# Edits to an antibody Fv against a NUDIX domain-containing protein

The target is a NUDIX domain-containing protein from Bacillota.

Target sequence: MQGYNVLMIYNSDMDRLLMCMRLKEPYKGLRNLVGGKIEPGESGMDAAYRELYEETNISRDQITLRHLMDFKYYYQDCYVEVYAGKLNGDVEVAGDENELYWSDLNQDFFDMALFAGEGNIGHMIEQVKMSGVLN

Starting Fv, numbered sequentially along each chain: VH: EVQLQESGPSLVKPSQTLSLTCSVTGDSVTRGVWNWIRKFPGNKLEYMGYILNRGRTYYSPSLKSRISITRDTSKNQHYLQLNSVTSEDTATYYCASMGVTEEGRKDYWGQGTTLTVSS VL: DIVMTQSHKFMSTSVGHRVSITCKASQDIYTTVAWYQQKPGQSPKLLIYWASTRATGVPDRFTGSGSGTDFTLTISNVQSEDLADYFCQQSYKRPYTFGGGTKLEIK

Computed backbone of the complex, before any changes:
């Protein structure tokens, strides 16, 4: 079963969420969260920090990641680990695989015409709020 | 403010190697992707390649056999090397940093340096 | 490679008028297009990204539109300082490619 991570990266003020425009399937042309594959023998937390750095240039000393939740896709034979974190300060992000941008939180993240994940991004945002994991 | 400046020779002979330096200065010296773009006589722009802070590179397929992009983080410099130049490599060369802040996409470009391949 | 075509190499207008510069992609690139302005003697400057999002500090008289294969940069209330070359660029698929440019002449 292949593991993946999804990274919910908030700015220091907690009023922006780092997102990307998907340039590859699945969800080509839709807005998504940063993330990638968990490699064999890699801890979930180490994979989260590695994918974050590779995709955004955000280093470990700029953010503390917290494990938020997991979910499984039994028919696709994969699982997803969700991590959330708040940046310690302002950063400039950059990557080469997807176009990055900072999204405000006043959007309909359940709009499947704009956002990947069939509404899961909206659910994850609500889970960060309800759990208090970044407080 | 972030500033980029290209430096290197303005004239190179055919078959030689072109070497250019991009020097970076400014208060917020956080950068993720370092790009090289050139503009030919006749106004055509060509994206040449990039290097990430972690060292991963991308080179345009048309240049892949001749191009190398490297960096020296202790000097805040990035380098373009283009081997076996011909008159078709005569162009103005730009380095650029392209990143994203909360205010949106930010591009920083050097002023450009014009290279002529001799004769 | 994705070919970006700007069908007009030159356009002429007057201060206060409106001009539209077009760009066509050789395949569907969704909205992954940027517009650059290059004034004489200067480096390129980002105006628009994602087809319609203005870069910070760009006057609101510059607007971008389109999706798929057809894209337009519109300059309303043209000013004398808008004399420049304008390039579209796709970032959908590497190698990233630029249009051939449109030179806007003012009166």
């Amino acid at each position: 079963m292949q593991g993946y991570n999804v990274l919910m990266i908030y700015n220091s003020d907690m009023d922006r969420l780092l997102m990307c425009m998907r340039l590859k399937e699945p969800y080509k042309g839709l807005r998504n969260l940063v993330g990638g594959k968990i490699e064999p023998g890699e801890s979930g937390m180490d994979a989260a920090y590695r994918e974050l750095y590779e995709e955004t240039n955000i280093s470990r000393d700029q953010i503390t990641l917290r494990h938020l939740m997991d979910f499984k896709y039994y028919y696709q034979d994969c699982y997803v680990e969700v991590y959330a974190g708040k940046l310690n300060g302002d950063v400039e992000v950059a990557g080469d695989e997807n176009e990055l941008y900072w999204s405000d939180l006043n959007q309909d993240f359940f709009d499947m015409a704009l956002f990947a994940g069939e509404g899961n991004i909206g659910h994850m945002i609500e889970q960060v709020k309800m759990s208090g994991v970044l407080n | 403010e972030v500033q980029l400046q290209e430096s290197g020779p303005s004239l190179v002979k055919p078959s030689q190697t072109l070497s250019l330096t991009c020097s970076v200065t400014g208060d917020s010296v956080t950068r993720g992707v370092w790009n090289w773009i050139r503009k030919f006589p006749g106004n055509k722009l060509e994206y040449m390649g990039y290097i990430l802070n972690r060292g991963r590179t991308y080179y345009s397929p048309s240049l892949k056999s001749r191009i190398s992009i490297t960096r020296d983080t202790s000097k805040n410099q990035h380098y373009l090397q283009l081997n076996s130049v011909t008159s078709e490599d005569t162009a103005t060369y730009y380095c650029a940093s392209m990143g994203v802040t909360e205010e949106g996409r930010k591009d920083y470009w050097g002023q450009g340096t014009t290279l002529t391949v001799s004769s | 490679d994705i070919v970006m075509t700007q069908s007009h190499k030159f356009m002429s207008t007057s201060v206060g008028h409106r001009v539209s510069i077009t760009c066509k992609a050789s395949q569907d690139i969704y909205t992954t297009v940027a517009w650059y302005q290059q004034k004489p003697g200067q480096s390129p400057k980002l105006l628009i990204y994602w087809a319609s999002t203005r870069a910070t500090g760009v006057p609101d008289r510059f607007t971008g539109s389109g999706s798929g294969t057809d894209f337009t940069l519109t300059i309303s209330n043209v000013q004398s300082e808008d004399l420049a070359d304008y390039f579209c660029q796709q970032s959908y698929k590497r190698p990233y490619t630029f249009g051939g440019g449109t030179k806007l002449e003012i009166k």

All structures and binding effects described here are computed, and none has been measured.

## Heavy-chain G99K

The heavy-chain edit G99K, in CDR-H3, is predicted to be strongly deleterious. In the starting design, heavy-chain Gly99 lies just within reach of target Glu92, Val93 and Ala94, and its neighbour, heavy-chain Val100, forms a main-chain hydrogen bond with target Val93. The lysine variant yields no reliable model of the complex, so its contacts are unknown. A long side chain probably cannot fit where the two backbones approach so closely, even with an acidic residue nearby. The starting design remains the current lead.

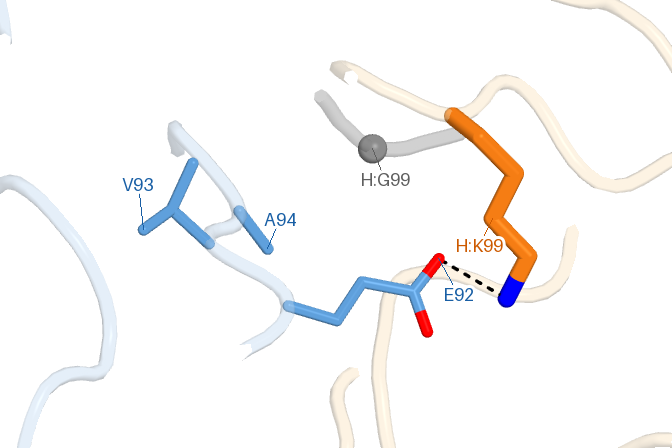
Heavy-chain G99K beside target Glu92, Val93 and Ala94, with the old side chain in gray, the new one in orange and target residues in blue. Only one of the repeated predictions is pictured each time, with dashes for its possible hydrogen bonds; the text follows the consensus of the predictions, so the two can differ.

## Heavy-chain R54N

Predicted binding is essentially unchanged by heavy-chain R54N, in CDR-H2. The arginine rests against the helical target residues Tyr53 and Glu54, whereas the shorter asparagine reaches only Tyr53. The arginine forms no salt bridge with that glutamate in the model, which may explain why its charge and length are dispensable. The edit is not carried forward.

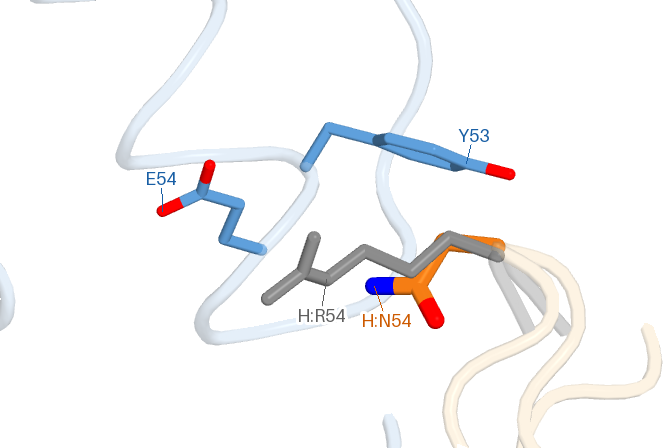
Heavy-chain R54N with target Tyr53 and Glu54.

## Heavy-chain E102L

The variant carrying heavy-chain E102L, in CDR-H3, ranks higher than the current lead. The glutamate hydrogen-bonds to target Asn11 and contacts Trp102, but it also sits near the like charges of target Asp15 and Asp90. Leucine gives up the hydrogen bond and nestles against target Asn11, Arg16, Asp90 and Trp102. Relief of charge repulsion, together with broader packing, plausibly outweighs the lost polar contact. This variant becomes the current lead.

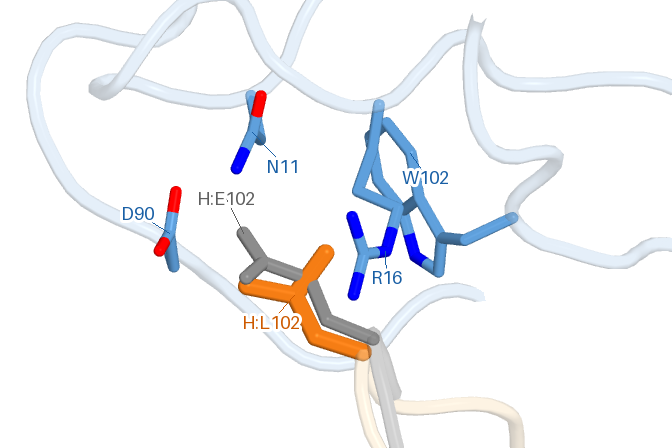
Heavy-chain E102L with target Asn11, Arg16, Asp90 and Trp102.

## Heavy-chain L102S

At the same position, heavy-chain L102S reduces predicted binding. Serine keeps contact with target Asn11 and Trp102 and forms hydrogen bonds involving backbone atoms with target Asn11, Gly89 and Val91, but it loses the leucine's packing against Arg16 and Asp90.

The Fv also moves on the target. Heavy-chain Val33 loses its packing against target Gly95, as do heavy-chain Tyr50 and Leu52 against target Asp96, and heavy-chain Glu103 approaches the like charge of target Asp13. New contacts from heavy-chain Arg56 and light-chain Arg94 to target Asp96 apparently do not compensate. Extra hydrogen bonds thus seem a poor trade for the lost packing, and the leucine stays.

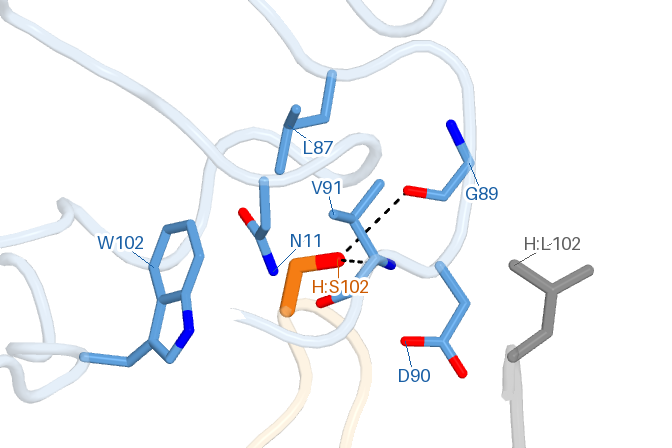
Heavy-chain L102S, with the previous binder superimposed on the new pose, near target Asn11, Leu87, Gly89, Asp90, Val91 and Trp102.

## Heavy-chain L102W

Heavy-chain L102W is predicted to be severely damaging. Leucine fits among target Asn11, Arg16, Asp90 and Trp102, but with tryptophan the Fv cannot be placed with confidence. The likeliest interpretation is that the rigid indole is too large for this site, so hydrophobicity alone is not enough. The current lead is unchanged.

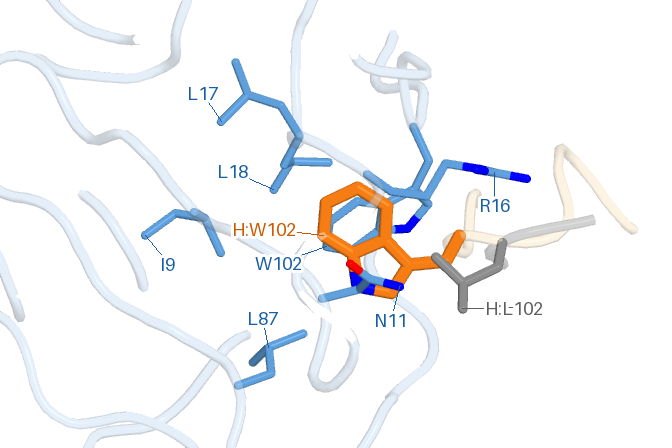
Heavy-chain L102W, superimposed on the earlier design's pose, near target Ile9, Asn11, Arg16, Leu17, Leu18, Leu87 and Trp102.

## Heavy-chain T30S

With heavy-chain T30S, in CDR-H1, the design ranks lower. The threonine only grazes target Asn57, and serine is similarly peripheral to target Tyr53 and Asn57, while heavy-chain Asn53 gains a contact with target Tyr53. These contacts do not explain the decline. The β-branched threonine may help to shape the loop, and it is retained.

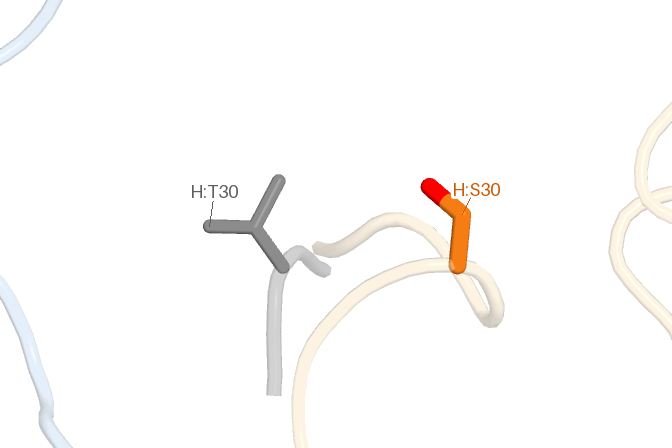
Heavy-chain T30S, with the previous binder superimposed on the new pose and no target residue near enough to be drawn.

## Light-chain Y30L

Light-chain Y30L, in CDR-L1, is predicted to be beneficial. Tyrosine and leucine both lie against target Lys28, so the contacts offer no clear cause. One possibility is that a compact aliphatic side chain fits the lysine's hydrocarbon stem better than a phenol ring does. The edit joins heavy-chain E102L in the current lead.

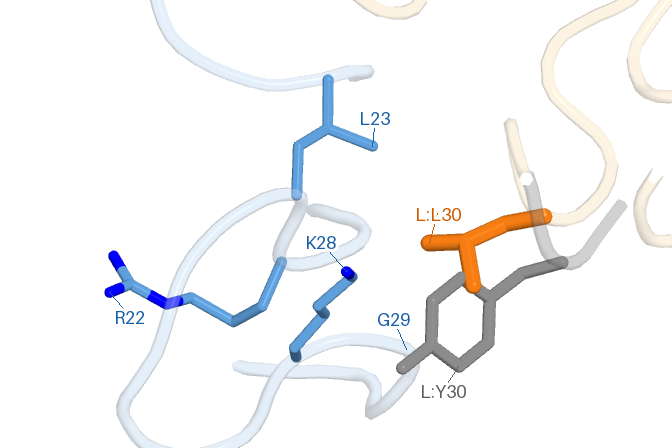
Light-chain Y30L with target Arg22, Leu23, Lys28 and Gly29.

## Heavy-chain L102K

Predicted binding is reduced by heavy-chain L102K. In the current lead, the leucine contacts target Asn11, Arg16, Asp90 and Trp102, and its backbone hydrogen-bonds to Arg16. Lysine keeps only the tryptophan contact and forms no salt bridge with the nearby target aspartates. Since glutamate also ranks below leucine, this patch of mixed charge appears to prefer a neutral side chain that fills it well. The edit is dropped.

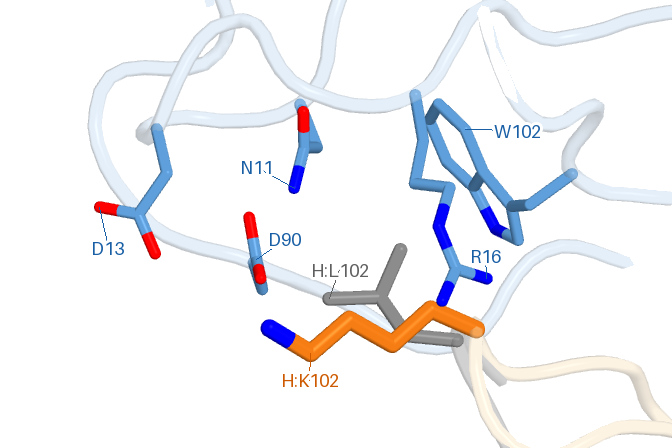
Heavy-chain L102K with target Asn11, Asp13, Arg16, Asp90 and Trp102.

## Heavy-chain G32S

The CDR-H1 edit G32S in the heavy chain is predicted to be deleterious. Glycine makes only marginal contact with target Asn57 and Ala94. Serine presses against both, hydrogen-bonds to Asn57 and adds a backbone hydrogen bond to target Glu92. Elsewhere, light-chain Tyr92 gains contact with target Leu23, while heavy-chain Leu52 loses contact with target Asp96. The local gains do not account for the outcome, which could reflect a need for glycine's small size or backbone freedom. Glycine is kept.

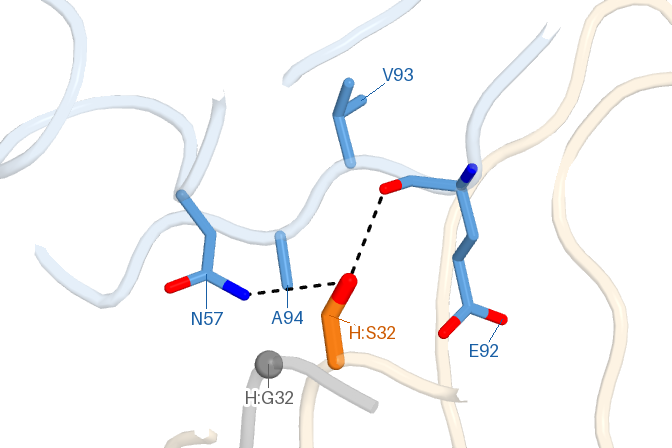
Heavy-chain G32S with target Asn57, Glu92, Val93 and Ala94.

## Heavy-chain G32D

Heavy-chain G32D also ranks lower than the current lead. Aspartate sits more closely than glycine against target Asn57 and Ala94. Heavy-chain Arg54 gains a hydrogen bond to the backbone of target Glu54, and light-chain Tyr92 again reaches target Leu23. Serine and aspartate therefore both add contacts yet fare worse, which suggests that the cost lies in losing glycine more than in any particular charge. The edit is not adopted.

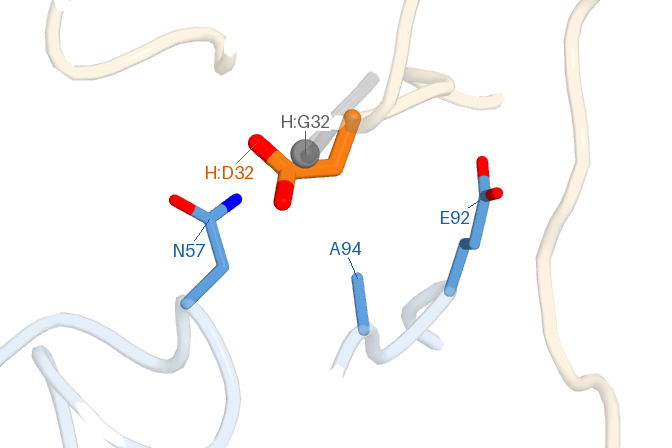
Heavy-chain G32D with target Asn57, Glu92 and Ala94.

## Heavy-chain V33L/R56K

Together, the heavy-chain edits V33L/R56K improve predicted binding. In CDR-H1, Val33 rests on target Ala94, whereas Leu33 only skims target Ala94 and Gly95. In CDR-H2, Lys56 preserves the arginine's salt bridges with target Asp96 and Glu97 and adds packing against Asp96. Light-chain Tyr92 also gains contact with target Leu23. A closer fit of lysine to the acidic loop may contribute, but neither edit is examined alone, so the gain belongs to the pair. Both enter the current lead.

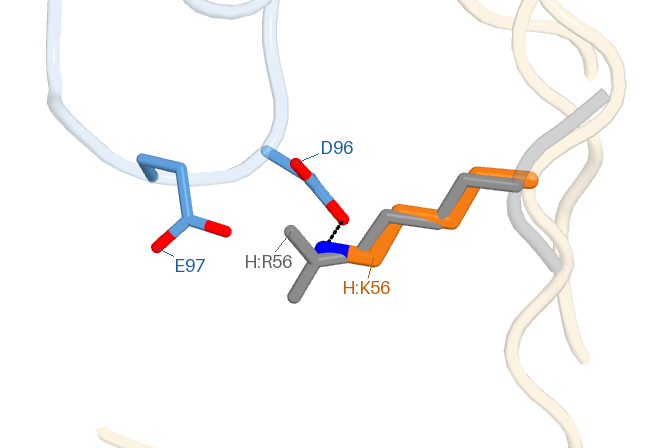
Heavy-chain R56K with target Asp96 and Glu97.

## Light-chain Y92F

Light-chain Y92F, in CDR-L3, is predicted to be neutral. Tyrosine lies against target Leu23 and hydrogen-bonds to target Lys28. Phenylalanine lacks the hydroxyl and loses that bond, but it packs against both residues. The aromatic ring may be sufficient here, or the added packing may offset the lost bond. The current lead keeps its tyrosine.

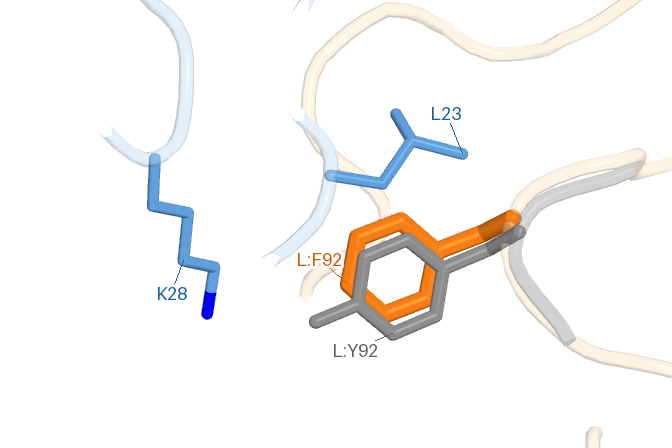
Light-chain Y92F with target Leu23 and Lys28.

## Heavy-chain R31Y/light-chain R94E

The variant combining heavy-chain R31Y with light-chain R94E ranks far lower. Heavy-chain position 31, in CDR-H1, remains at the fringe of target Asn57 and Glu92 with either side chain. In CDR-L3, the salt bridge from light-chain Arg94 to target Asp96 is replaced by a close approach of two carboxylates. This charge reversal is the more likely cause, although a contribution from the tyrosine cannot be excluded. Neither edit is kept.

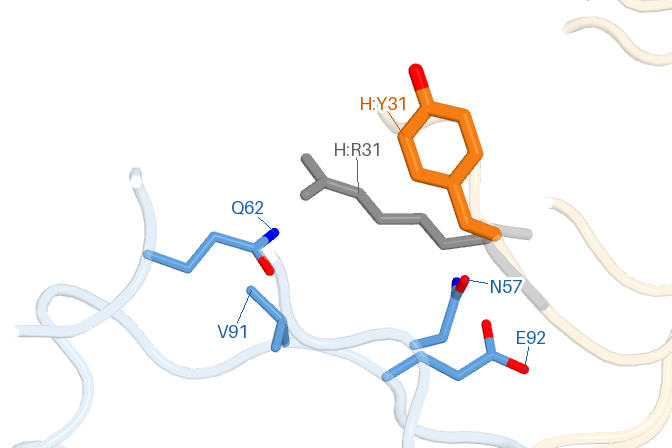
Heavy-chain R31Y with target Asn57, Gln62, Val91 and Glu92.

## Light-chain L30E

Light-chain L30E sharply reduces predicted binding. Glutamate maintains the leucine's contact with target Lys28 and even adds a salt bridge to it, while light-chain Tyr92 loses its packing against target Leu23. These changes do not readily explain so large a drop. An ion pair with a flexible lysine may fail to repay the cost of stripping water from a carboxylate, which would agree with leucine also outranking the more polar tyrosine. Leucine is retained.

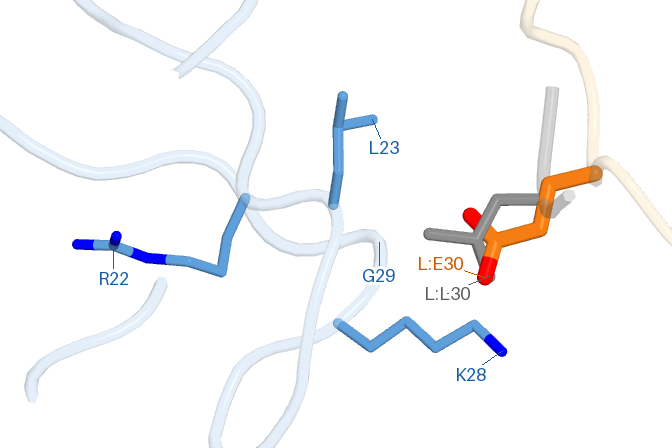
Light-chain L30E with target Arg22, Leu23, Lys28 and Gly29.

## Final design: heavy-chain V33L/R56K/E102L and light-chain Y30L

The best design overall carries heavy-chain V33L/R56K/E102L and light-chain Y30L. It ranks far higher than the starting Fv, and its interface is modelled with confidence.

Final Fv: VH: EVQLQESGPSLVKPSQTLSLTCSVTGDSVTRGLWNWIRKFPGNKLEYMGYILNRGKTYYSPSLKSRISITRDTSKNQHYLQLNSVTSEDTATYYCASMGVTLEGRKDYWGQGTTLTVSS VL: DIVMTQSHKFMSTSVGHRVSITCKASQDILTTVAWYQQKPGQSPKLLIYWASTRATGVPDRFTGSGSGTDFTLTISNVQSEDLADYFCQQSYKRPYTFGGGTKLEIK

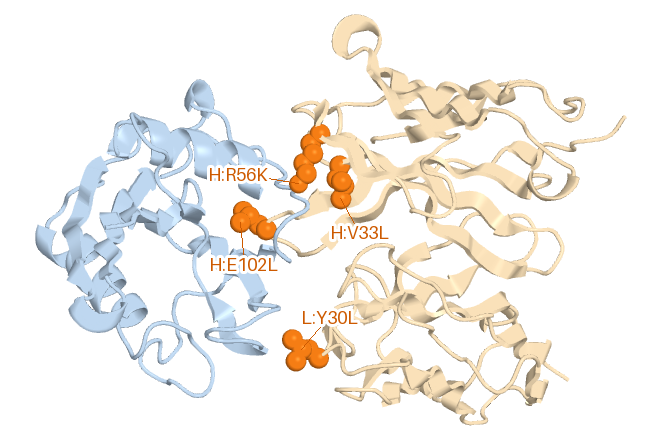
The final complex, with the target in pale blue, the binder in pale orange and the side chains that differ from the start as orange spheres.

## What the predictions favor

The predictions favor positive charge facing the acidic target loop at Asp96 and Glu97. Heavy-chain Lys56 pairs with both residues and light-chain Arg94 with Asp96, supported by heavy-chain Tyr50 and Leu52. An acidic residue at light-chain position 94 is probably best avoided, and heavy-chain Lys56 and Leu33 are favored as a pair. Nearby, light-chain Trp50 and Ser91 hydrogen-bond to target Glu99, and heavy-chain Val100 pairs its backbone with target Val93, although no variant tests these positions.

A medium-sized nonpolar side chain is preferred at two sites. At heavy-chain position 102, facing target Asn11, Arg16, Asp90 and Trp102, leucine outranks the small, bulky and charged alternatives tried. At light-chain position 30, beside target Lys28, it outranks both tyrosine and glutamate.

Heavy-chain Gly32, Gly99 and Thr30 are best left in place, whereas heavy-chain position 54 tolerates asparagine and light-chain position 92 tolerates phenylalanine. Against this target, an added hydrogen bond or salt bridge is not predicted to help when it comes at the expense of these glycines or a well-fitting leucine.